# Side-chain swaps in a minibinder against arginine decarboxylase

The target is an arginine decarboxylase, or possibly one domain of it, from the TACK group of archaea.

Target sequence: MRLVTVPKRAYIAAVSAEGETELNAFDNCLIKAGLPQVSLIKLTSILPPDIEITETPPEDLPLGANVPAIYDYVVSSESGEVISAAIAIGWTDKGPTLVAEYSGRGLNKRVAEERALLRLREMARARNSTILKYSLYSAEHRVEKCGCVLVIVAEIE

The binder is an 82-residue miniprotein.

Starting binder sequence: QEEESLITDEQFEKLKEFVKKIAKEKGMDPDKAVDYIAEEYEKGNYKDILFDLPAEELAGVLSRIYFILKLDKNGKVKKLSN

The predicted pose of the binder on its target:
């Protein structure tokens, strides 16, 4: 299978932004996350065992590169509404590294984090595996005009 | 239109101590104690201790407590905010 790849490192970010439109707010999240010039290929929720996570944005991605990423986002144009997203990563004793993301309108990041953590536990239980360590990232945003919150784990190597 | 089922920091600490108590009393790992408490709550037990939360909100709060109690020294909560 020529399209089967196994990454070694992934970049993680949680950001929020405003825009003139909801699409512009999402694009501004990508810019703030340091991914202004790439196309994302949406992945589901699985990373290889022992994947290394970095918070340092990648520097040398070619213009228009296809970047596989686990991501979730929420947008809203309701002024004053709180929107949030969270992403949890769990390294397991056997099998893949698990990723659980959650986003929503009308909730703060504490709630988004809790829902992501619940999903992470459910994923580990379904695979009869034990989480050995974890990381949790989140952001929240109170909408002014058009807001977006994005959580992303992008495969960079 | 927005609504959050929030528990206070005081309520969270009480629930965390309750999970520890149940784990010790039943000889359970924290993961098992969390599941036990969630099941008992759905049966109508522990309402006086558990703040009458919707079940899905309680399950989330209990999941945070699980990670704190079992993995705190091995897991890191990272907060990336703008």
């Amino acid at each position: 299978m020529r399209l089967v790849t196994v990454p070694k490192r992934a970049y993680i970010a949680a950001v929020s932004a405003e825009g003139e439109t909801e699409l512009n707010a999402f694009d501004n999240c990508l810019i703030k996350a340091g991914l202004p010039q790439v196309s994302l290929i949406k992945l589901t929720s699985i990373l290889p065992p022992d994947i290394e996570i970095t918070e340092t944005p990648p520097e040398d991605l070619p213009l228009g590169a296809n970047v596989p990423a686990i991501y979730d986002y929420v947008v809203s144009s309701e002024s004053g509404e709180v929107i949030s997203a969270a992403i949890a990563i769990g390294w397991t004793d056997k099998g893949p590294t698990l990723v659980a993301e959650y986003s929503g309108r009308g909730l703060n990041k504490r709630v988004a984090e809790e829902r992501a953590l619940l999903r992470l536990r459910e994923m580990a239980r379904a695979r009869n595996s034990t989480i050995l360590k974890y990381s949790l990232y989140s952001a929240e945003h109170r909408v002014e005009k058009c807001g977006c919150v994005l959580v992303i784990v992008a495969e960079i190597e | 239109q927005e609504e959050e089922s929030l528990i206070t920091d005081e309520q969270f600490e009480k629930l965390k101590e309750f999970v520890k108590k149940i784990a010790k009393e039943k000889g359970m790992d924290p993961d098992k104690a969390v599941d036990y408490i969630a099941e008992e709550y759905e049966k109508g037990n522990y309402k006086d201790i558990l703040f009458d939360l919707p079940a899905e909100e309680l399950a989330g709060v209990l999941s945070r407590i699980y990670f704190i109690l079992k993995l705190d020294k091995n897991g890191k909560v990272k907060k990336l905010s703008n």

The site on the target is a helix running from about Lys109 to Arg125, where charged residues surround several leucines, and a neighboring strand from Leu132 to Glu140. The binder faces it mainly with its third helix. All structures and binding effects here are computed, and none has been tested by experiment.

Each trial swaps one or two binder residues in the best design so far, initially the starting design, and is compared with it.

## Gln1→Asn

What happens when the binder's first side chain is shortened? Gln1, in a loop, has no steady contact with the target. The swap is predicted to be neutral and is not kept. Asn1 finds no steady partner either, probably because this tip lies outside the interface.

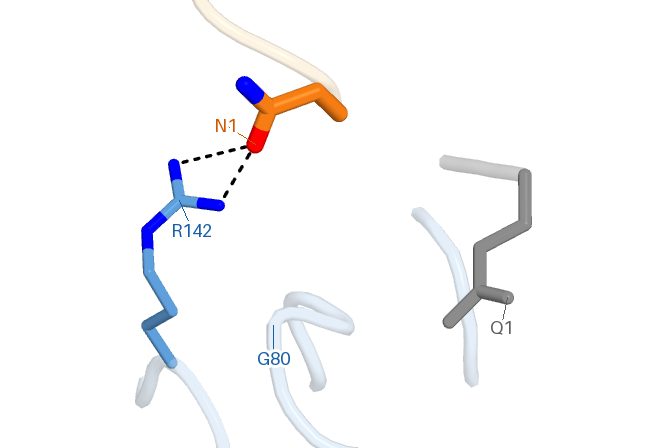
Gln1→Asn with target Gly80 and Arg142, the old binder laid onto the new pose; close-ups show the old side chain in gray, the new in orange and target residues in blue. Throughout, dashed lines are the polar contacts of just the one model drawn; the discussion ignores those that don't recur across predictions.

## Lys76→Tyr

How does a ring fare at binder position 76? Lys76, in a loop, only grazes target Tyr134. A neutral effect is predicted, so lysine stays. Tyr76 rests against Tyr134, but the closer contact apparently adds little.

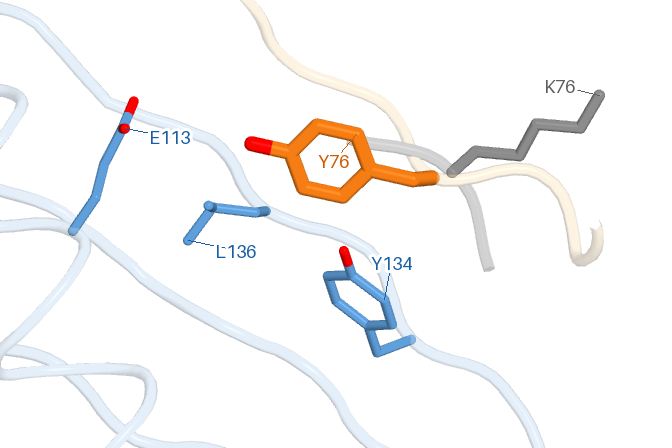
Lys76→Tyr with target Glu113, Tyr134 and Leu136.

## Ile7→Met + Lys78→Gln

What comes of changing a loop and the binder's strand together? Ile7 brushes target Arg110, and Lys78, in the strand, brushes target Leu136. The pair is predicted to be neutral and is set aside. Met7's backbone hydrogen-bonds to Arg110, while Gln78 lies against target Ser135 and pairs backbones with Leu136. Binder Asp31 loses its salt bridge to target Arg121, so gains and losses may cancel.

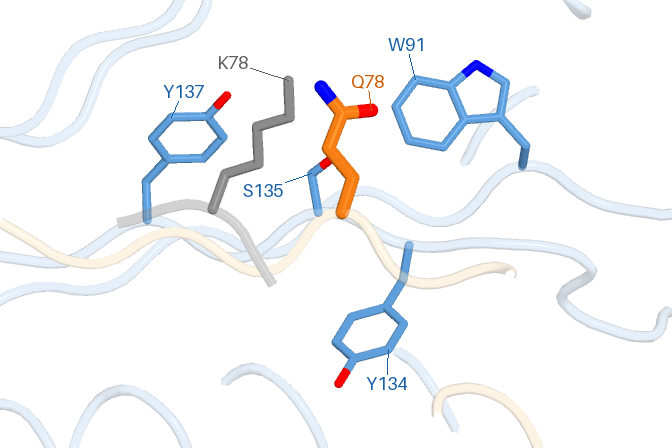
Lys78→Gln with target Trp91, Tyr134, Ser135 and Tyr137, the old binder laid onto the new pose.

## Glu3→Tyr

What does trading an acid for a ring do near the binder's N-terminus? Glu3, in a loop, scarcely reaches target Gly106. This swap is predicted to be neutral, and the starting design stands. Tyr3 settles against the target loop at Gly106 and Leu107, a peripheral contact that seems insufficient on its own.

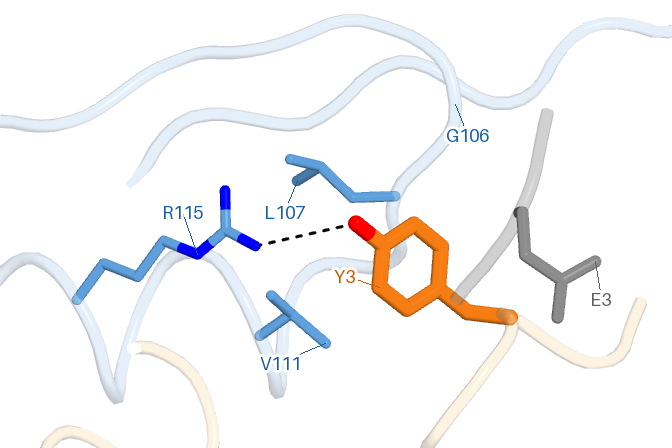
Glu3→Tyr with target Gly106, Leu107, Val111 and Arg115.

## Leu71→Ile

How does a differently branched side chain fare in the binder's third helix? Leu71 sits against target Ile131 and Tyr134. The prediction is neutral, and leucine remains. Ile71 keeps those partners and adds target Lys133, suggesting that either hydrophobic shape fits. Binder Lys78 and Leu80 gain contacts with target Glu55 and Ala14, respectively, while binder Asp31 loses its bridge to target Arg121.

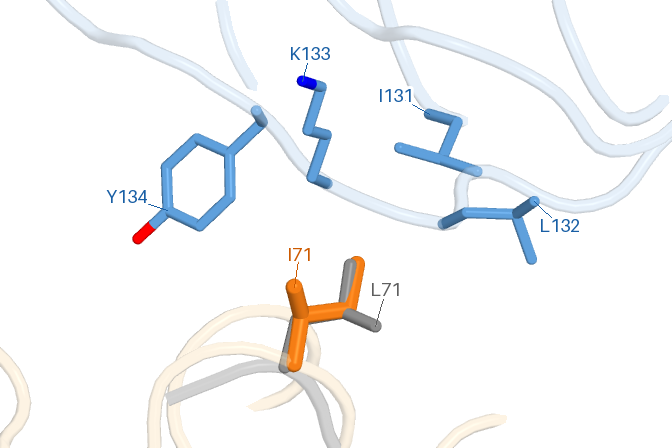
Leu71→Ile with target Ile131, Leu132, Lys133 and Tyr134.

## Glu3→Tyr + Glu57→Tyr

What if two binder glutamates become tyrosines? Glu3 grazes target Gly106, and Glu57, in the third helix, forms a salt bridge with target Arg115. Together the swaps are predicted to be beneficial, and this becomes the best design so far.

Tyr3 lies against target Gly106 and Leu107 and now makes a backbone hydrogen bond with target Asn108. Tyr57 gives up the salt bridge and only brushes target Val111. Since Tyr3 alone is neutral, the gain seems to need the second swap, but Tyr57 is not tested alone and its contacts do not explain its part.

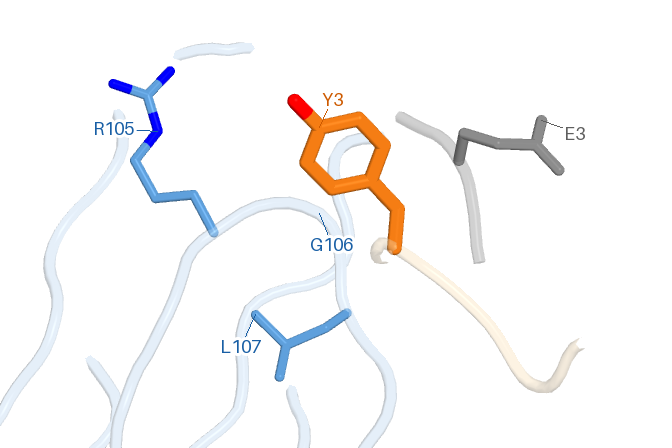
Glu3→Tyr with target Arg105, Gly106 and Leu107.

## Phe12→His

What does a more polar ring do in the binder's first helix? Phe12 has only glancing contact with target Arg110. The swap is predicted to be deleterious and is dropped. His12 grazes the same arginine, and binder Ser5, Tyr57 and Val77 even gain contact with the target. The contacts do not explain the loss; perhaps phenylalanine supports the binder's own fold.

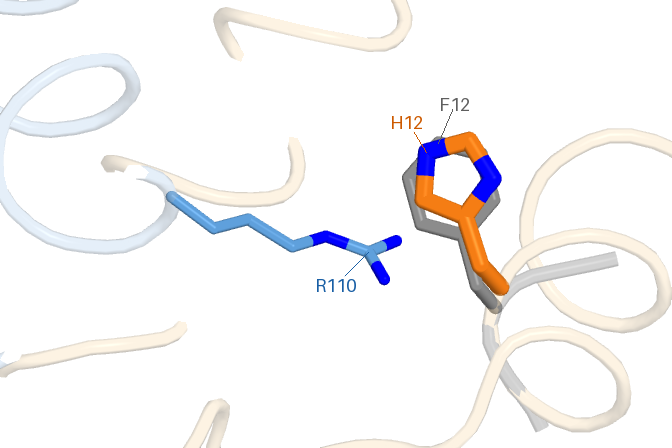
Phe12→His with target Arg110.

## Asp35→Lys

What follows from reversing a charge in the binder's second helix? Asp35 forms salt bridges with target Arg121 and Arg125. A deleterious effect is predicted, so aspartate stays. Lys35 holds no steady contact with the target. The likely cause is that a positive side chain forfeits the bridges and is repelled by the arginines.

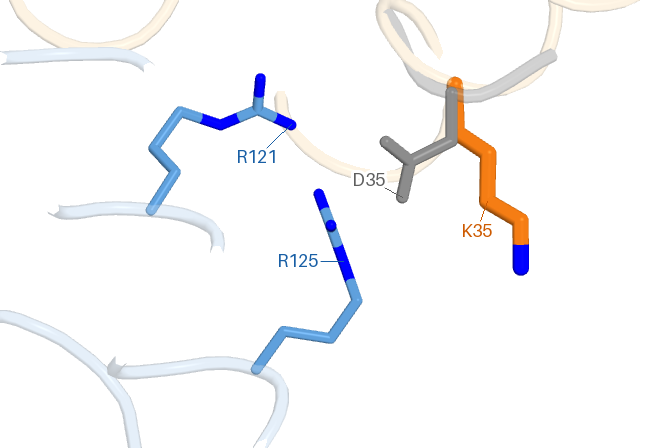
Asp35→Lys with target Arg121 and Arg125.

## Val61→Phe

How does extra bulk fare at binder position 61? Val61, in the third helix, lightly touches target Glu114. Phenylalanine is predicted to be deleterious and is not kept. It presses against Glu114, while binder Tyr3 loses its backbone bond to target Asn108. The ring offers the acid no charged partner and may disturb how the binder sits.

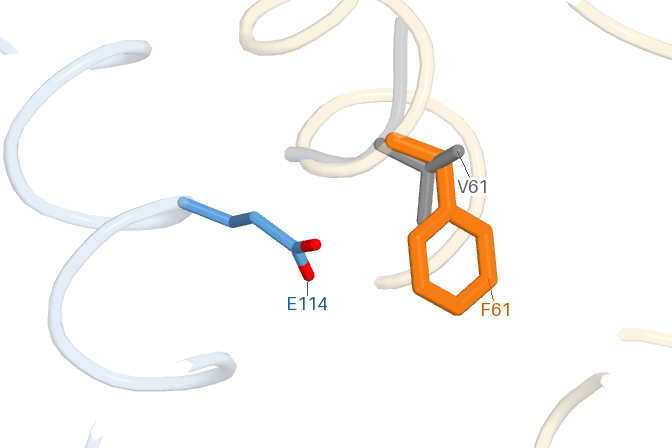
Val61→Phe with target Glu114.

## Val77→Glu + Leu80→Phe

What do an acid and a ring do in the binder's strand? Val77 now just brushes target Tyr134, and Leu80 rests on target Ser135 and Tyr137. The combination is predicted to be neutral and is left behind. Glu77 lies against Tyr134. Phe80 meets target Glu55 and Tyr137 and pairs backbones with target Leu136 and Ser138, while binder Leu71 gains contact with target Lys133. The strand seems able to rearrange without net gain.

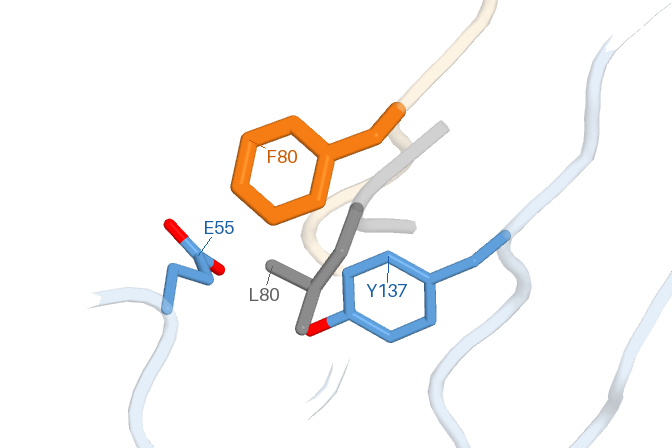
Leu80→Phe with target Glu55 and Tyr137, the old binder laid onto the new pose.

## Val61→Ala + Ser81→Thr

What if one binder side chain shrinks and another grows? Val61 grazes target Glu114, and Ser81, in the strand, touches target Tyr137. The pair is predicted to be deleterious and is discarded. Ala61 still grazes Glu114, but Thr81 has no steady partner. Valine may be the size that suits position 61, though the loss cannot be pinned on either swap.

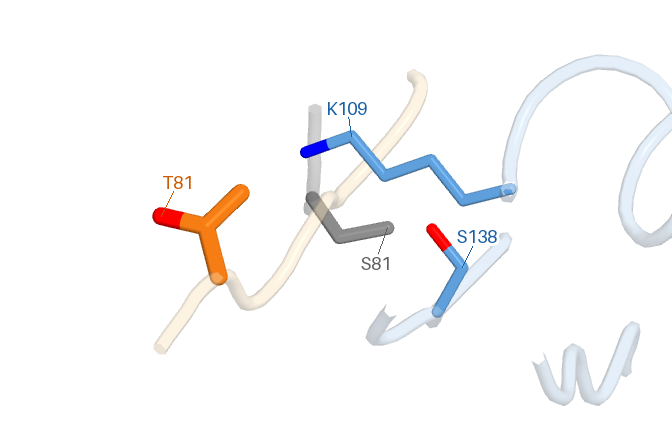
Ser81→Thr with target Lys109 and Ser138, the old binder laid onto the new pose.

## Gly60→Tyr

What happens when a glycine in the binder's third helix acquires a ring? Gly60 skims target Glu114 and Leu118. This swap is predicted to be strongly deleterious, and glycine stays. The variant cannot be placed on the target with confidence. The two helices probably approach too closely here to admit a large side chain.

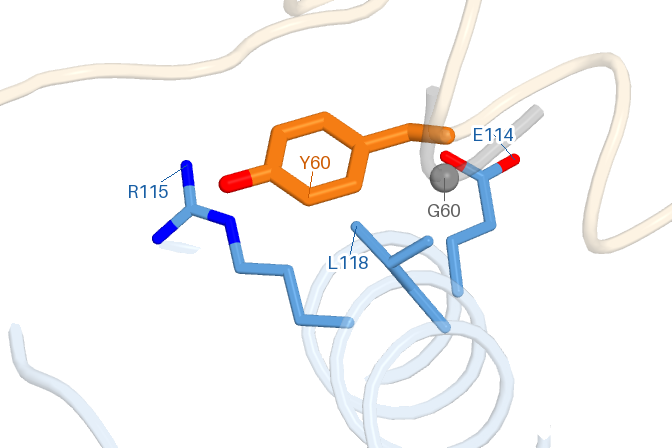
Gly60→Tyr with target Glu114, Arg115 and Leu118.

## Lys78→Phe + Ser81→Gly

How does the binder's strand respond to gaining a ring and losing a hydroxyl? Lys78 brushes target Tyr134 and Leu136, and Ser81 touches target Tyr137. The predicted effect is neutral, so neither swap is kept. Phe78 meets target Glu55 and Tyr137 and pairs backbones with target Ser138, while Gly81 loses steady contact. The new packing may offset that loss, or neither may matter much.

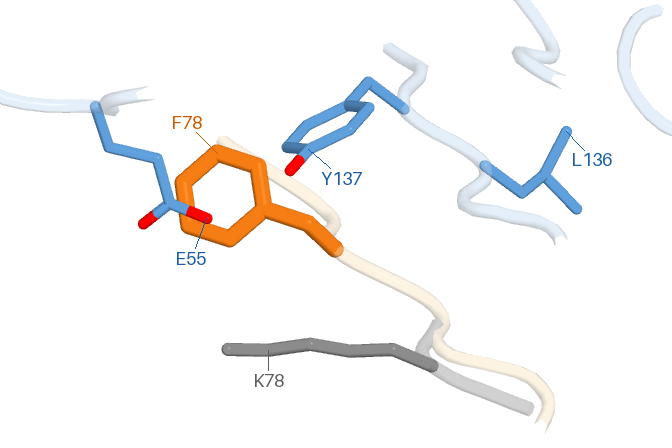
Lys78→Phe with target Glu55, Leu136 and Tyr137, the old binder laid onto the new pose.

## Ser63→Trp

What does the largest side chain do midway along the binder's third helix? Ser63 nestles against target Leu117 and Leu118 and hydrogen-bonds to target Arg121. Tryptophan is predicted to be severely deleterious and is dropped. No reliable bound arrangement emerges. Although leucines generally suit hydrophobic partners, this space is probably too tight, and serine's hydroxyl is lost too.

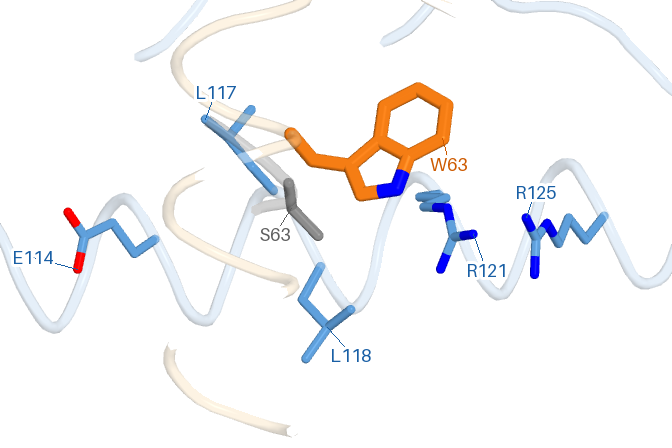
Ser63→Trp with target Glu114, Leu117, Leu118, Arg121 and Arg125.

## Arg64→Gln + Phe67→Tyr

What comes of removing a charge and adding a hydroxyl in that same helix? Binder Arg64 forms salt bridges with target Glu113 and Glu114 and lies against target Leu117. It also hydrogen-bonds to the backbone of target Arg110, despite their like charges. Binder Phe67 sits among target Leu117, Leu120, Arg121, Ile131 and Tyr134.

The pair is predicted to be strongly deleterious and is not kept. The variant's position on the target becomes uncertain. Glutamine cannot form salt bridges, and tyrosine would bring a polar group into a largely hydrophobic pocket, so either or both could be responsible.

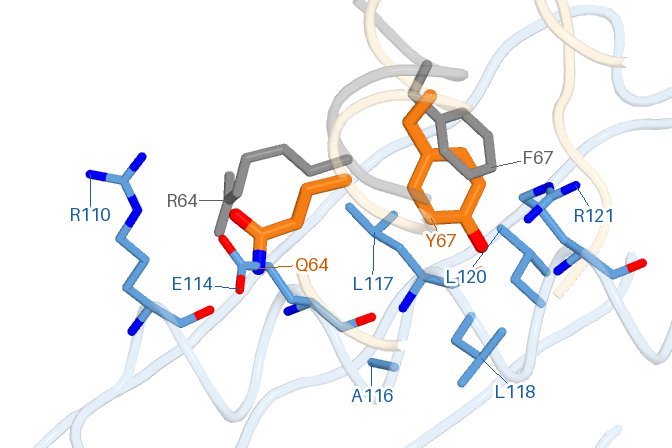
Arg64→Gln + Phe67→Tyr with target residues including Arg110, Glu114, Leu117, Leu120 and Arg121, the variant laid onto the earlier design's pose.

## Lys78→Leu

How does an aliphatic side chain fare at binder position 78? Lys78 lightly touches target Tyr134 and Leu136. Leucine is predicted to be neutral, and lysine remains. Leu78 reaches target Trp91 and pairs backbones with Tyr134. Binder Lys79 gains a salt bridge to target Glu55 and a backbone bond with Leu136, and binder Asp31 bridges to target Arg125. Position 78 may tolerate varied side chains because its hydrogen bonds use the backbone.

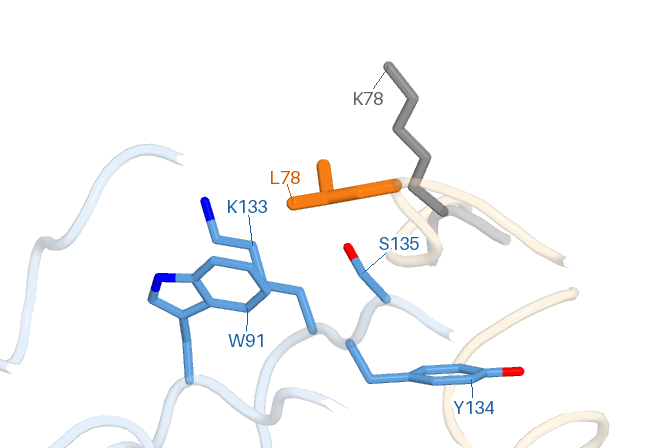
Lys78→Leu with target Trp91, Lys133, Tyr134 and Ser135.

## Val77→Ser

What does a small polar residue do in the binder's strand? Val77 makes only slight contact with target Tyr134. The swap is predicted to be beneficial, and it joins Tyr3 and Tyr57 in the best design so far.

Ser77 rests against Tyr134. Binder Lys76 and Ser81 now meet target Lys133 and Lys109, respectively, and binder Leu80 pairs backbones with target Leu136. Glu77 also reaches Tyr134, in a neutral pair, so that contact seems an incomplete explanation. Serine's small size may help the two strands align.

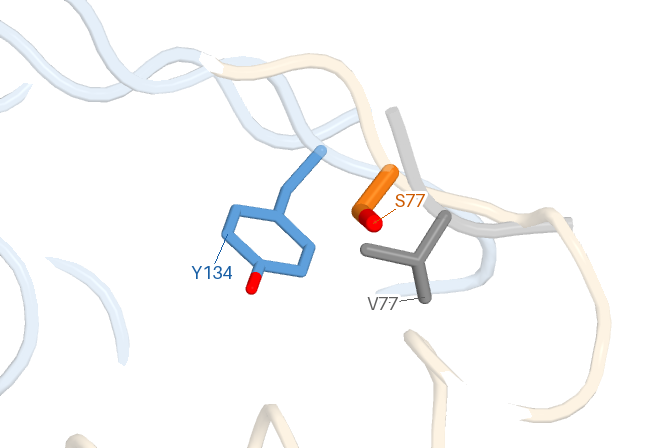
Val77→Ser with target Tyr134.

## Gly60→Ala + Leu71→His

What do a methyl group and a polar ring do in the binder's third helix? Gly60 skims target Glu114 and Leu118, while Leu71 lies along the target from Ile131 to Tyr134. A deleterious effect is predicted, and both swaps are dropped.

Ala60 presses on target Glu114 and Arg115. His71 keeps Tyr134 and hydrogen-bonds to the backbone of Ile131. Binder Asp72, Lys76 and Ser77 lose contacts with Tyr134, as binder Gly75 takes over the backbone pairing and Ser77 moves to target Leu132. Crowding at 60, poorer hydrophobic packing at 71 or both may underlie this shift.

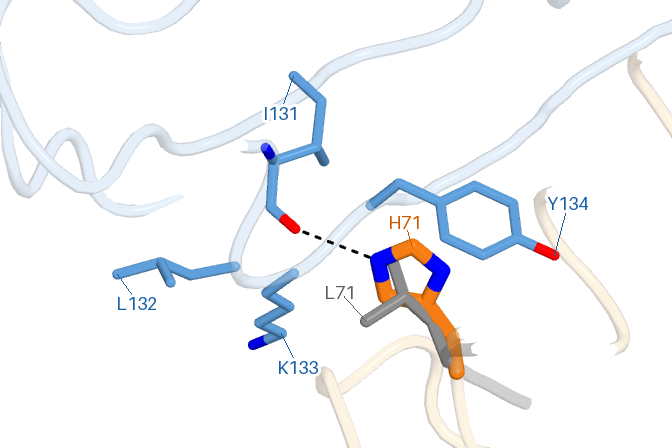
Leu71→His with target Ile131, Leu132, Lys133 and Tyr134.

## What does this target want from a binder?

The best design overall carries Glu3→Tyr + Glu57→Tyr + Val77→Ser. It is predicted to bind far better than the starting design, with a confidently modeled interface.

Final binder sequence: QEYESLITDEQFEKLKEFVKKIAKEKGMDPDKAVDYIAEEYEKGNYKDILFDLPAEYLAGVLSRIYFILKLDKNGKSKKLSN

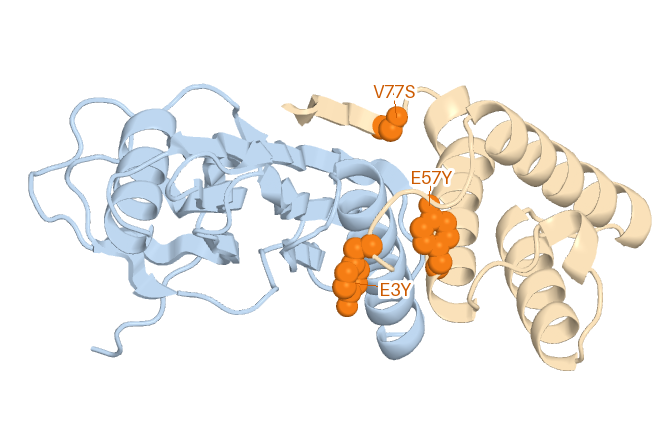
The whole final complex, with the target in pale blue, the binder in pale orange and the side chains that differ from the start as orange spheres.

The predictions favor a close fit between the binder's third helix and the target helix, with small binder residues Ala59, Gly60 and Ser63 facing target Leu118. They favor hydrophobic Phe67 and an aliphatic residue at 71 over target Ile131 and Tyr134. They also favor complementary charges: binder Asp35 against target Arg121 and Arg125, and binder Arg64 against target Glu113 and Glu114. The evidence for Arg64 and Phe67 comes from a joint swap.

At the edges, the predictions favor the Tyr3 and Tyr57 pair, and a small, polar Ser77 in a stretch whose backbone pairs with target Tyr134, Leu136, Ser138 and Glu140. Positions 1, 76 and 78 appear tolerant.

They disfavor large rings at binder positions 60, 61 and 63, a positive charge at 35, and histidine in place of Phe12. Added contacts alone often bring no predicted gain.